Editing a nanobody against a clostridial Se/S carrier-like protein

A glycine lay at the centre of the site, in a loop just past the end of a helix and directly ahead of two tyrosines. With no side chain, glycine leaves its backbone open to an approaching partner. The target was a putative Se/S carrier protein-like domain-containing protein from Clostridia, possibly a single domain of it, and the binder was a 120-residue nanobody. Nothing was measured experimentally: all structures and binding effects are computational predictions.

Target sequence: MKENKTFLATFLSVSHAVKFEKVLKQAGYYTYSIPVPREISSSCGIAVRFTGESTDFIEGFVKTHKLQMDRLYEVKENEDTGKKSYMLISDKP

Starting nanobody: QVKLQQSGGGLVQPGGSLRLSCAASESFSGNHAMGWYRQAPGNQRELVATILSDGSAVYADSVKGRFTISRDNAKNTVYLQMNNLEPGDTAVYYCNLRVLRSAGYTENYWGQGTQVTVSS

Structure prediction before any mutation:
């Protein structure tokens, strides 16, 4: 019911990001790749943004499909300014 | 639009078995997942098992080895076989269908829920 939260996963390689995005799409999640936001890394890289009610499902997907991610964040947006902030949920989940 | 018809559930003793089924009113050829979540009083709804569009199944650790999800594509129906039930499996079980539409958005459909109670 509450599918209004936004999450961002980061990856140490492009191939890990591509696999993660593919699996979440196969599970019906709206996902897309973006450059890693400067707020969370000065390094260039690929992140995958997706929406959902929570991240409880992630562990099962990671184990079943052997997904490899670096960090997982919840994205919060200030409604007045549109500015995004990134709250670390997990390191190497 | 899409309707999910749940059946099964009920009261069972520990160690017993139940089978849930859920039929969708239409079929899907794109990215989608169909399965079950459960919610006990005072807890958040949690994933139990789901089948992805590639046919792979994902299980919560708490049910792995005891529950089996399967799909009959001809009937647009998924089944959850629940074996060796424990009191901790007591919850309302909701069928869920998550569809990623080609236009770039997710639709999320829920069944009405069915009570599963494991009690001596």
């Amino acid at each position: 019911m509450k599918e209004n939260k936004t999450f961002l996963a980061t990856f140490l390689s492009v191939s890990h990001a591509v696999k993660f995005e593919k699996v979440l799409k196969q599970a019906g999640y709206y996902t897309y790749s973006i450059p890693v936001p400067r707020e969370i890394s000065s390094s260039c890289g690929i992140a995958v943004r997706f929406t959902g009610e929570s991240t409880d499902f992630i562990e099962g997907f990671v184990k079943t499909h052997k997904l490899q991610m670096d960090r997982l964040y919840e994205v919060k947006e200030n409604e007045d300014t549109g500015k995004k902030s990134y709250m670390l949920i997990s390191d190497k989940p | 639009q899409v309707k999910l018809q749940q059946s099964g559930g009920g009261l069972v003793q520990p160690g017993g078995s139940l089978r849930l089924s859920c039929a969708a009113s239409e079929s899907f050829s794109g990215n989608h997942a169909m399965g079950w979540y459960r919610q006990a009083p005072g807890n958040q709804r949690e994933l139990v098992a789901t089948i992805l569009s590639d046919g792979s199944a994902v299980y919560a650790d708490s049910v792995k080895g005891r529950f089996t999800i399967s799909r009959d594509n001809a009937k647009n129906t998924v089944y959850l076989q629940m074996n060796n039930l424990e009191p901790g499996d007591t919850a309302v079980y909701y069928c869920n269908l998550r569809v990623l539409r080609s236009a770039g958005y997710t639709e999320n459909y829920w069944g009405q829920g069915t009570q599963v109670t494991v009690s001596s």

Residues are numbered sequentially along each chain, without an antibody numbering scheme. Target residues are marked as such, and all others belong to the binder. At the start, the binder's CDR1 and CDR2 loops met the helix ending at target A27, CDR2 and the framework met the helix spanning target D56 to H65, and CDR3 lay over target G28, Y29 and Y30. A script chose the edits, and each step was compared with the working design, the best one so far.

Step 1. L52F+L100Y replaced two leucines. L52 in CDR2 had packed against target Q26, A27, F61 and H65, and L100 in CDR3 against target K25, G28, Y29 and Y30. When these edits were introduced, the predicted complex was far weaker, and they were dropped. No reliable pose emerged. Either aromatic ring may have been too bulky for a position already close against the target.

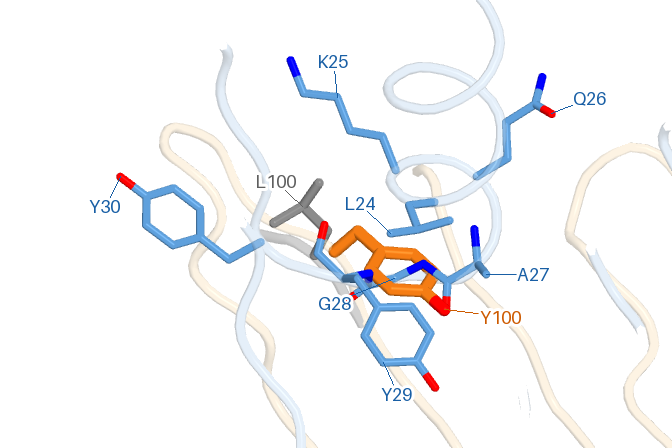
L100Y, laid onto the earlier pose near target K25, G28, Y29 and Y30, with the old side chain gray, the new one orange and target residues blue. The close-ups each come from a single predicted structure, whose polar contacts are dashed; the text follows the consensus of the predictions, so the two can differ.

Step 2. D54N+S56G changed CDR2, where D54 had rested on target Q26 and S56 had hydrogen-bonded to target H65. The predicted call was much reduced binding, so the starting design stayed. The variant could not be placed with confidence. Losing a charge, losing a hydroxyl or loosening the loop with glycine could each have contributed.

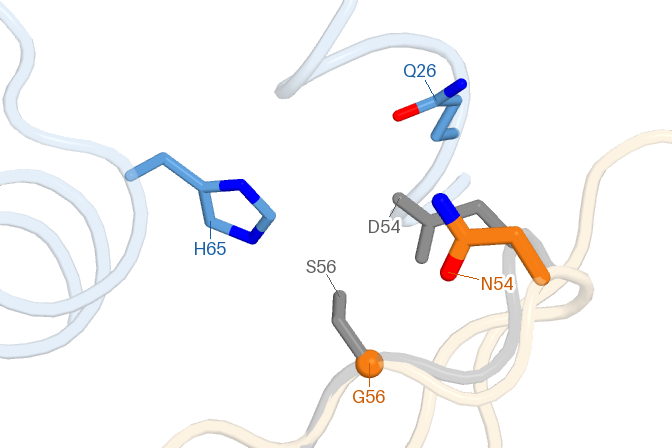
D54N+S56G, laid onto the earlier pose beside target Q26 and H65.

Step 3. V58M+V99Y enlarged two valines. V58 in CDR2 had packed on target G60, F61 and T64, while V99 in CDR3 had only grazed target G28. The variant was likely far looser than the working design and was set aside. Its pose was uncertain. Methionine may have needed more room than the helix face allowed, although the tyrosine could equally have been responsible.

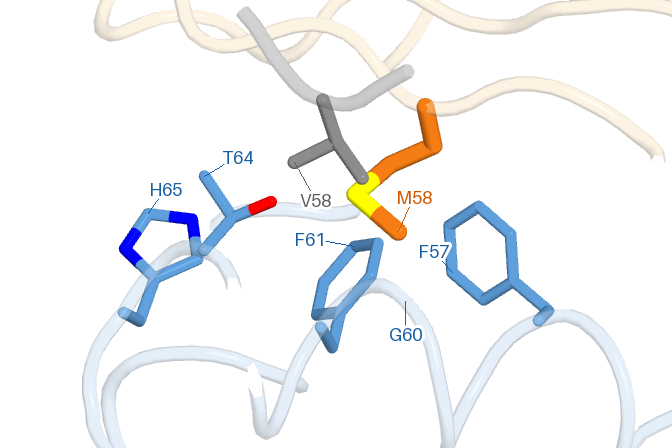
V58M against target G60, F61 and T64.

Step 4. L52E+S56N altered the leucine lying between the two target helices and the serine bonded to target H65. The pair rendered the binder much less potent in the prediction and was discarded. No dependable pose was found. Burying a carboxylate beside target A27 and F61 would be costly, which suggested, together with step 1, that position 52 needed a moderately sized nonpolar side chain.

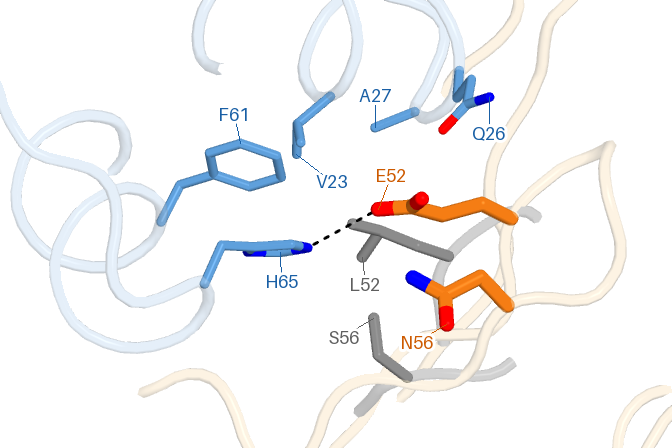
L52E+S56N near target Q26, A27, F61 and H65.

Step 5. L100T+G104P changed CDR3, where L100 had lain on target K25 and G28 to Y30, and G104 had brushed target Y30. The edits were expected to raise affinity, and the variant became the working design. T100 made a backbone-to-backbone hydrogen bond with target G28 and further bonds to the backbone of target G28 to Y30. P104 packed on target Y30, and its backbone bonded to target T51. Elsewhere, D54 gained a bond to target Q26 while S56 lost its bond to target H65. A small hydroxyl-bearing residue probably suited the exposed backbone, and proline may have stiffened the loop, but their contributions could not be separated.

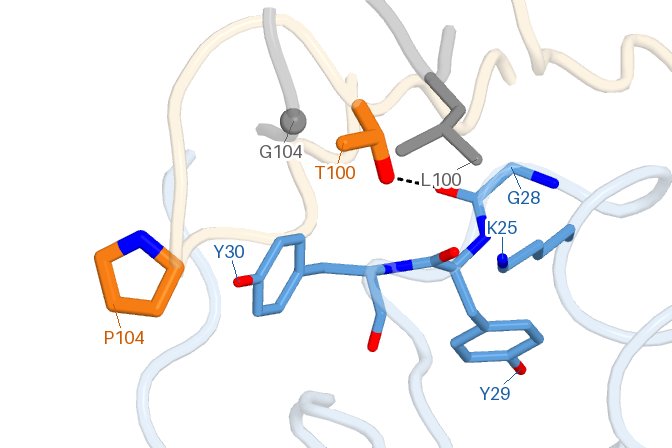
L100T+G104P beside target G28, Y29 and Y30.

Step 6. R98L+P104N replaced the CDR3 arginine that had packed on target G28 and Y29, and the proline resting on target Y30. With both present, the binder's hold was predicted to loosen sharply, so neither was kept. There was no trustworthy pose to inspect. Leucine lacks arginine's reach and polar tip, and asparagine lacks proline's rigidity, so either loss might have mattered.

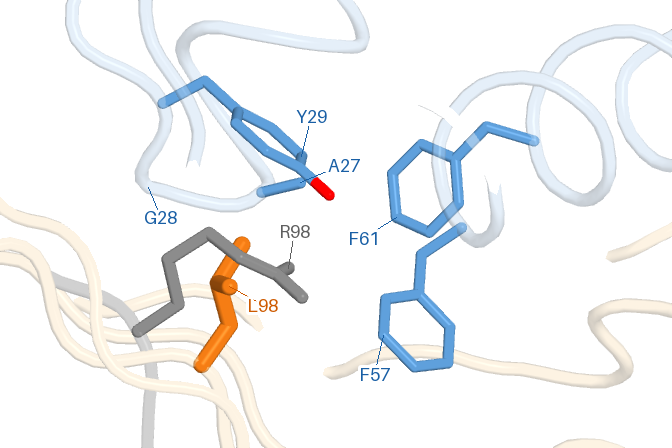
R98L near target G28, Y29 and F57.

Step 7. R98H+N108Q changed the same arginine, along with N108, whose backbone had bonded to that of target M1. With these edits the modelled complex was weaker, and the working design stood. H98 packed on and hydrogen-bonded to target Y29 but no longer packed on target G28. Q108 lost the backbone bond and only skimmed target E53 and F57, and T100 lost its bond to the backbone of target Y29. The new bond apparently did not repay those losses.

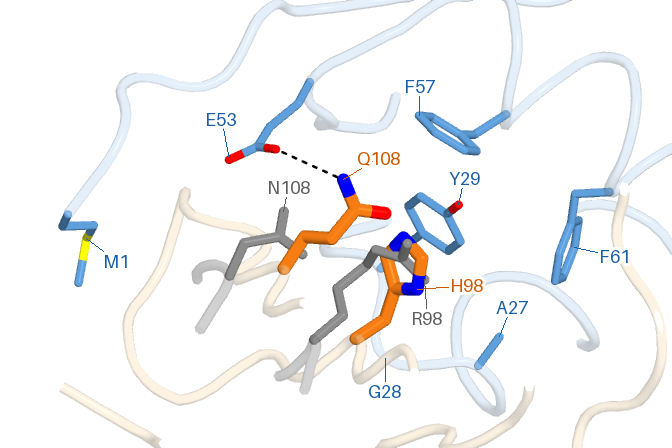
R98H+N108Q among target M1, G28, Y29, E53 and F57.

Step 8. D54H+T106E replaced D54, bonded to target Q26, and T106 in CDR3, which had packed on target Y29 and hydrogen-bonded to target T51 and the backbone of target Y30. The prediction was a large fall in binding, and the pair was rejected. No convincing pose resulted. Threonine holds its hydroxyl close to the main chain, and a longer side chain probably could not reproduce that short-range network.

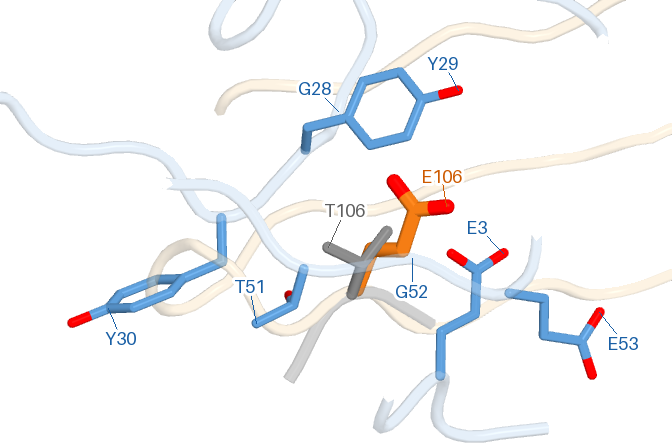
T106E, laid onto the earlier pose near target Y29, Y30, T51 and E53.

Step 9. T100I+T106R replaced both threonines that had bonded to the target backbone around Y30. The binder was likely much looser than the working design, which was retained. The pose was again unreliable. Isoleucine keeps threonine's branching but has no hydroxyl, and arginine is far longer, so both anchors may have been disturbed.

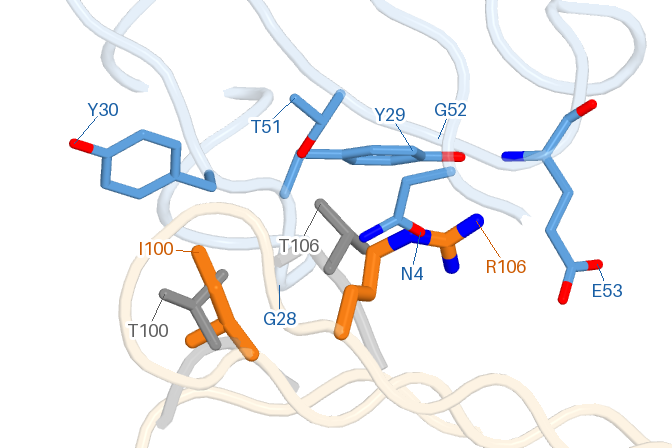
T100I+T106R around target G28, Y29, Y30 and T51.

Step 10. Y105L+T106H changed Y105, which had lightly touched target K2, Y30 and T51, and the threonine bonded to target Y30 and T51. This rendered the binder less potent by prediction, and it was not carried forward. L105 packed on target N4. H106 packed on target Y29, T51 and G52, bonded to target T51 and made a backbone bond to target N4. However, the bond to target Y30 disappeared, as did the one from P104 to target T51. Histidine seemed only a partial substitute for threonine.

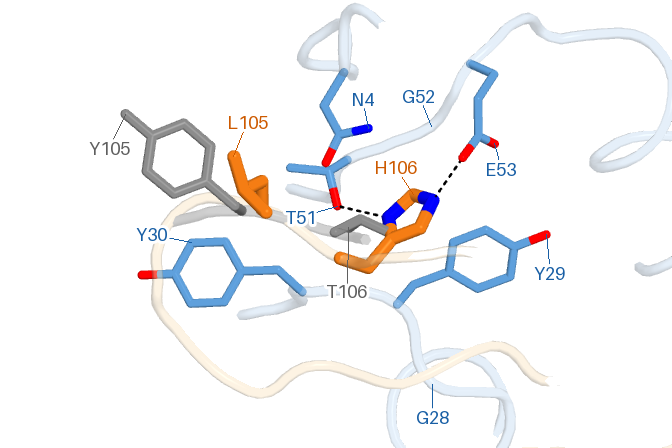
Y105L+T106H near target N4, Y29, Y30 and T51.

Step 11. A33D+Y109F altered A33 in CDR1, which had packed on target A27, and Y109 in CDR3, which had scarcely reached target M1. The edits were expected to lower affinity greatly and were left behind. No pose could be assigned with confidence. A charge forced into an alanine-to-alanine contact was the likelier cause, though it was not tested alone.

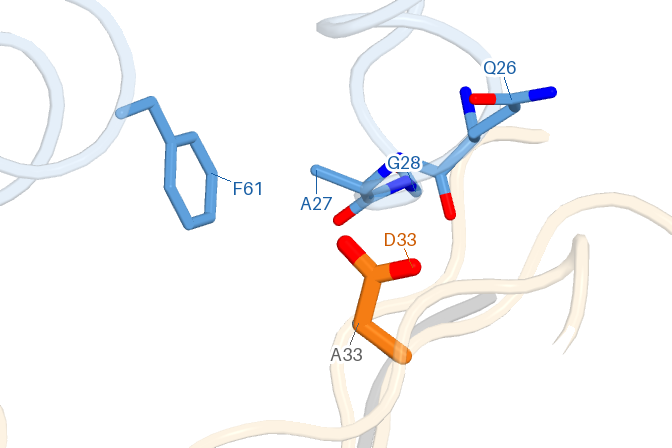
A33D, laid onto the earlier pose near target A27 and F61.

Step 12. Y105L+T106Y again changed the lightly engaged Y105 and the threonine bonded to target Y30 and T51. The binder's computed hold loosened greatly, and the working design remained. L105 just brushed target Y30. Y106 packed on target N4, Y29, T51 and G52 without hydrogen bonding, and P104 lost its bond to target T51. This variant differed from step 10 only at position 106, so tyrosine fared worse there than histidine, probably because it was bulkier and kept none of the bonds.

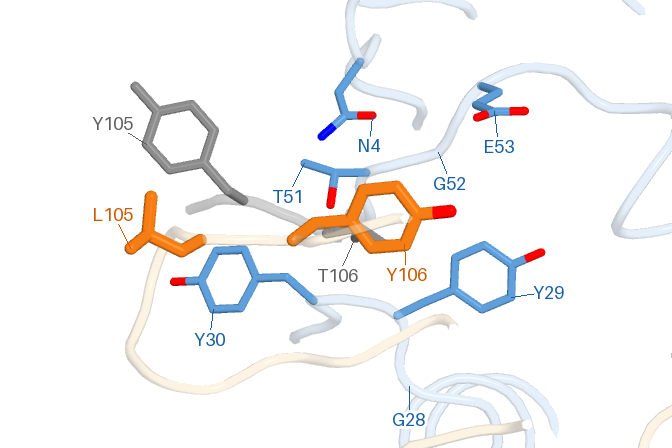
Y105L+T106Y near target N4, Y29, T51 and G52.

Step 13. H32F+E107I changed two peripheral residues. H32 in CDR1 had grazed target Q26 to G28, and E107 in CDR3 had grazed target M1 and K2. With the pair introduced, the predicted complex was tighter, and this became the working design. F32 kept the same faint contacts, and I107 only brushed target E53. In the framework, Q44 gained packing on target F57, L47 packing on target T64, and D61 a salt bridge to target K66, while Y37 lost target F57 and T50 in CDR2 lost target F61. The edited residues' own contacts did not explain the gain.

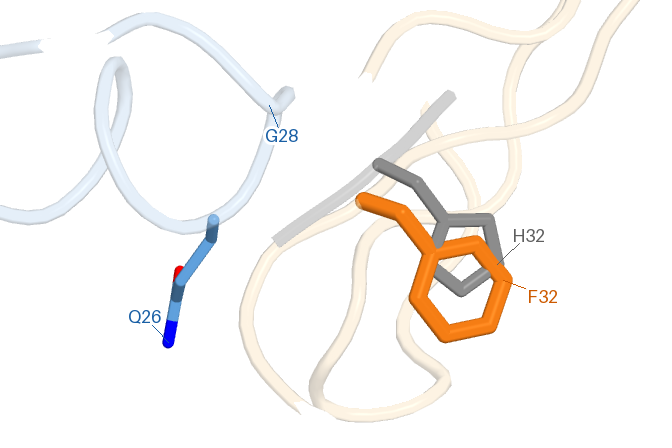
H32F beside target Q26 and G28.

Step 14. D54E+R98Y changed the aspartate bonded to target Q26 and the arginine, which by then bonded to target Y29 and the backbone of target A27 and formed a salt bridge with target D56. The predicted call was strongly reduced binding, and both edits were dropped. The variant had no credible pose. Tyrosine could not supply the salt bridge, and the longer glutamate may have fitted poorly against target Q26.

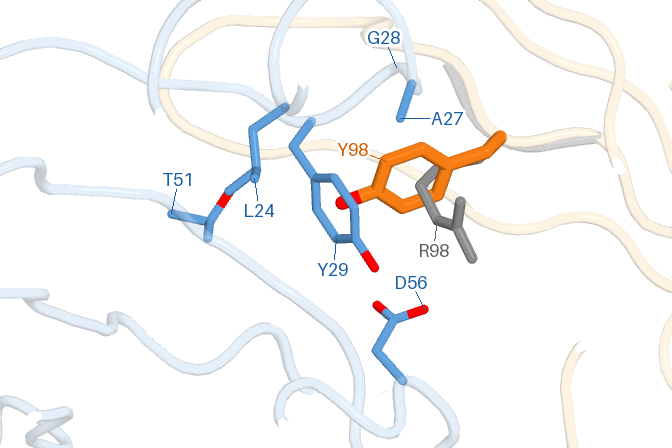
R98Y, laid onto the earlier pose near target A27, G28, Y29 and D56.

Step 15. F32S+L52F replaced F32, in slight contact with target Q26 to G28, and L52, packed on target Q26, A27 and H65. The variant was likely far looser than the working design and was not adopted. Its placement was uncertain. Since L52F had also featured in step 1, crowding at position 52 was plausible, though serine might have unsettled CDR1.

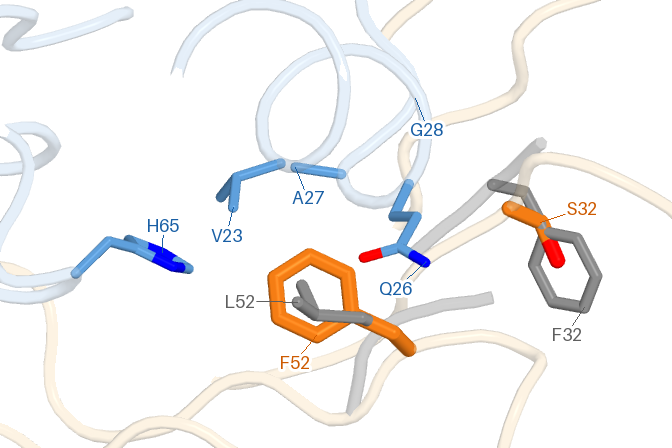
F32S+L52F, laid onto the earlier pose near target Q26, A27, G28 and H65.

Step 16. S53Q+V58A changed CDR2, where S53 had packed on target Q26 and bonded to its backbone, and V58 had packed on target T64 and H65. The pair rendered the binder more potent in the model and entered the working design. Q53 kept the packing and the backbone-to-backbone bond but lost serine's side-chain bond. A58 kept valine's partners. Y37 regained target F57, L47 reached target F61, and Q44 traded target F57 for a bond to target D56, although R98 lost its salt bridge to that aspartate. The smaller alanine may have let the framework settle against the helix, in keeping with step 3, but neither edit was isolated.

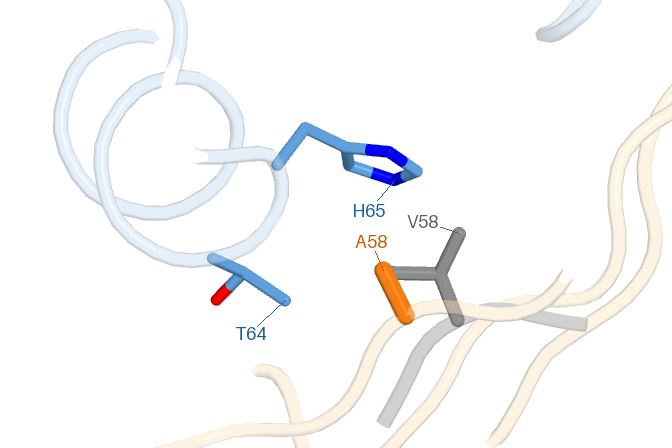
V58A against target T64 and H65.

Step 17. R98I+T106L replaced the arginine, now bonded to target A27 and Y29 and salt-bridged to target E53, and the threonine bonded to target E3, Y30 and T51. The edits were expected to lower affinity sharply and were discarded. I98 packed on target Y29 and F57, while L106 packed on target Y29 and G52 and made a backbone bond to target N4. CDR1 gained some contacts, but Q53 lost target Q26 and Q44 lost target D56. Nonpolar packing apparently could not replace the polar network.

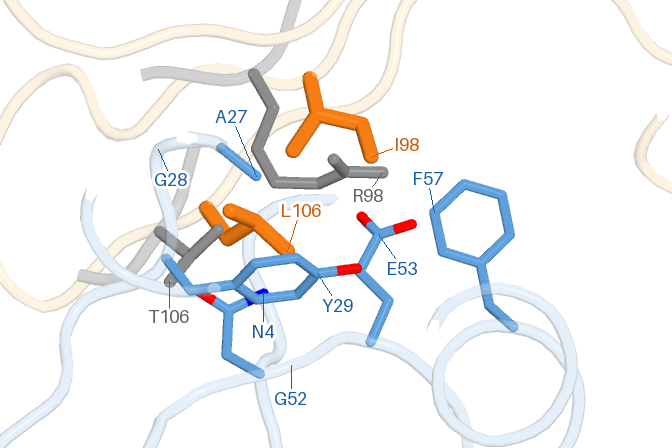
R98I+T106L among target N4, Y29, G52, E53 and F57.

Step 18. A103G+I107F changed A103 in CDR3, which had packed on target Y30, and I107, which had hardly touched target M1 and K2. The binder's hold was predicted to stay about the same, so the working design was kept. G103 largely lost target Y30, F107 packed on target K2, and P104 lost its bond to target T51. The changes may have offset one another, or both positions may have mattered little.

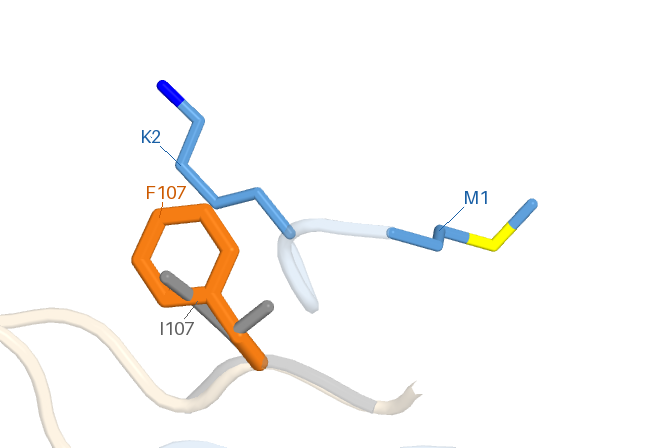
I107F beside target M1 and K2.

The best design was the one from step 16, carrying H32F+S53Q+V58A+L100T+G104P+E107I. It was predicted to bind far better than the start, and its interface was modelled with confidence.

Final nanobody: QVKLQQSGGGLVQPGGSLRLSCAASESFSGNFAMGWYRQAPGNQRELVATILQDGSAAYADSVKGRFTISRDNAKNTVYLQMNNLEPGDTAVYYCNLRVTRSAPYTINYWGQGTQVTVSS

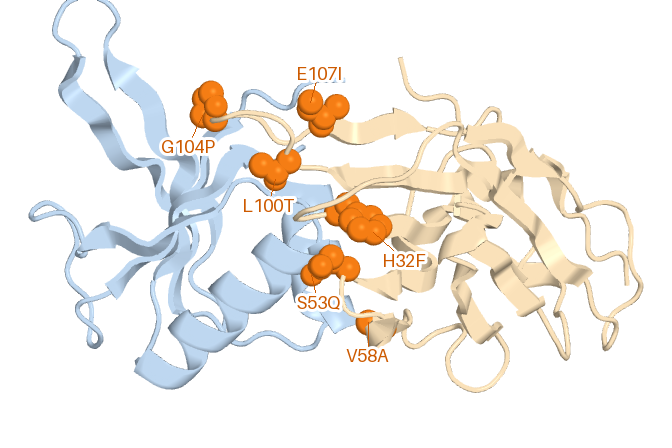
The whole final complex, with the target pale blue, the binder pale orange and side chains that differ from the start shown as orange spheres.

For this target, the predictions favored short polar side chains that could bond to the exposed backbone from target G28 to Y30 and to target T51. Threonines at binder positions 100 and 106 did this, with P104 resting on target Y30. They also favored R98, long enough to lie across target G28 and Y29 and reach an acidic residue. Against the target helices, they favored compact nonpolar residues at 33, 52 and 58, with D54 and the backbone of residue 53 bonded to target Q26 and framework Y37, L47 and W110 covering target F57 and F61. F32, Q53 and I107 belonged to improved designs, but their individual roles remained unclear.

The predictions argued against charge at 33 or 52, extra bulk at 52, 58, 100 or 106, and replacing D54 or R98. Because every edit came with a partner, these warnings are firmest where several variants agreed, at positions 52, 54, 98 and 106.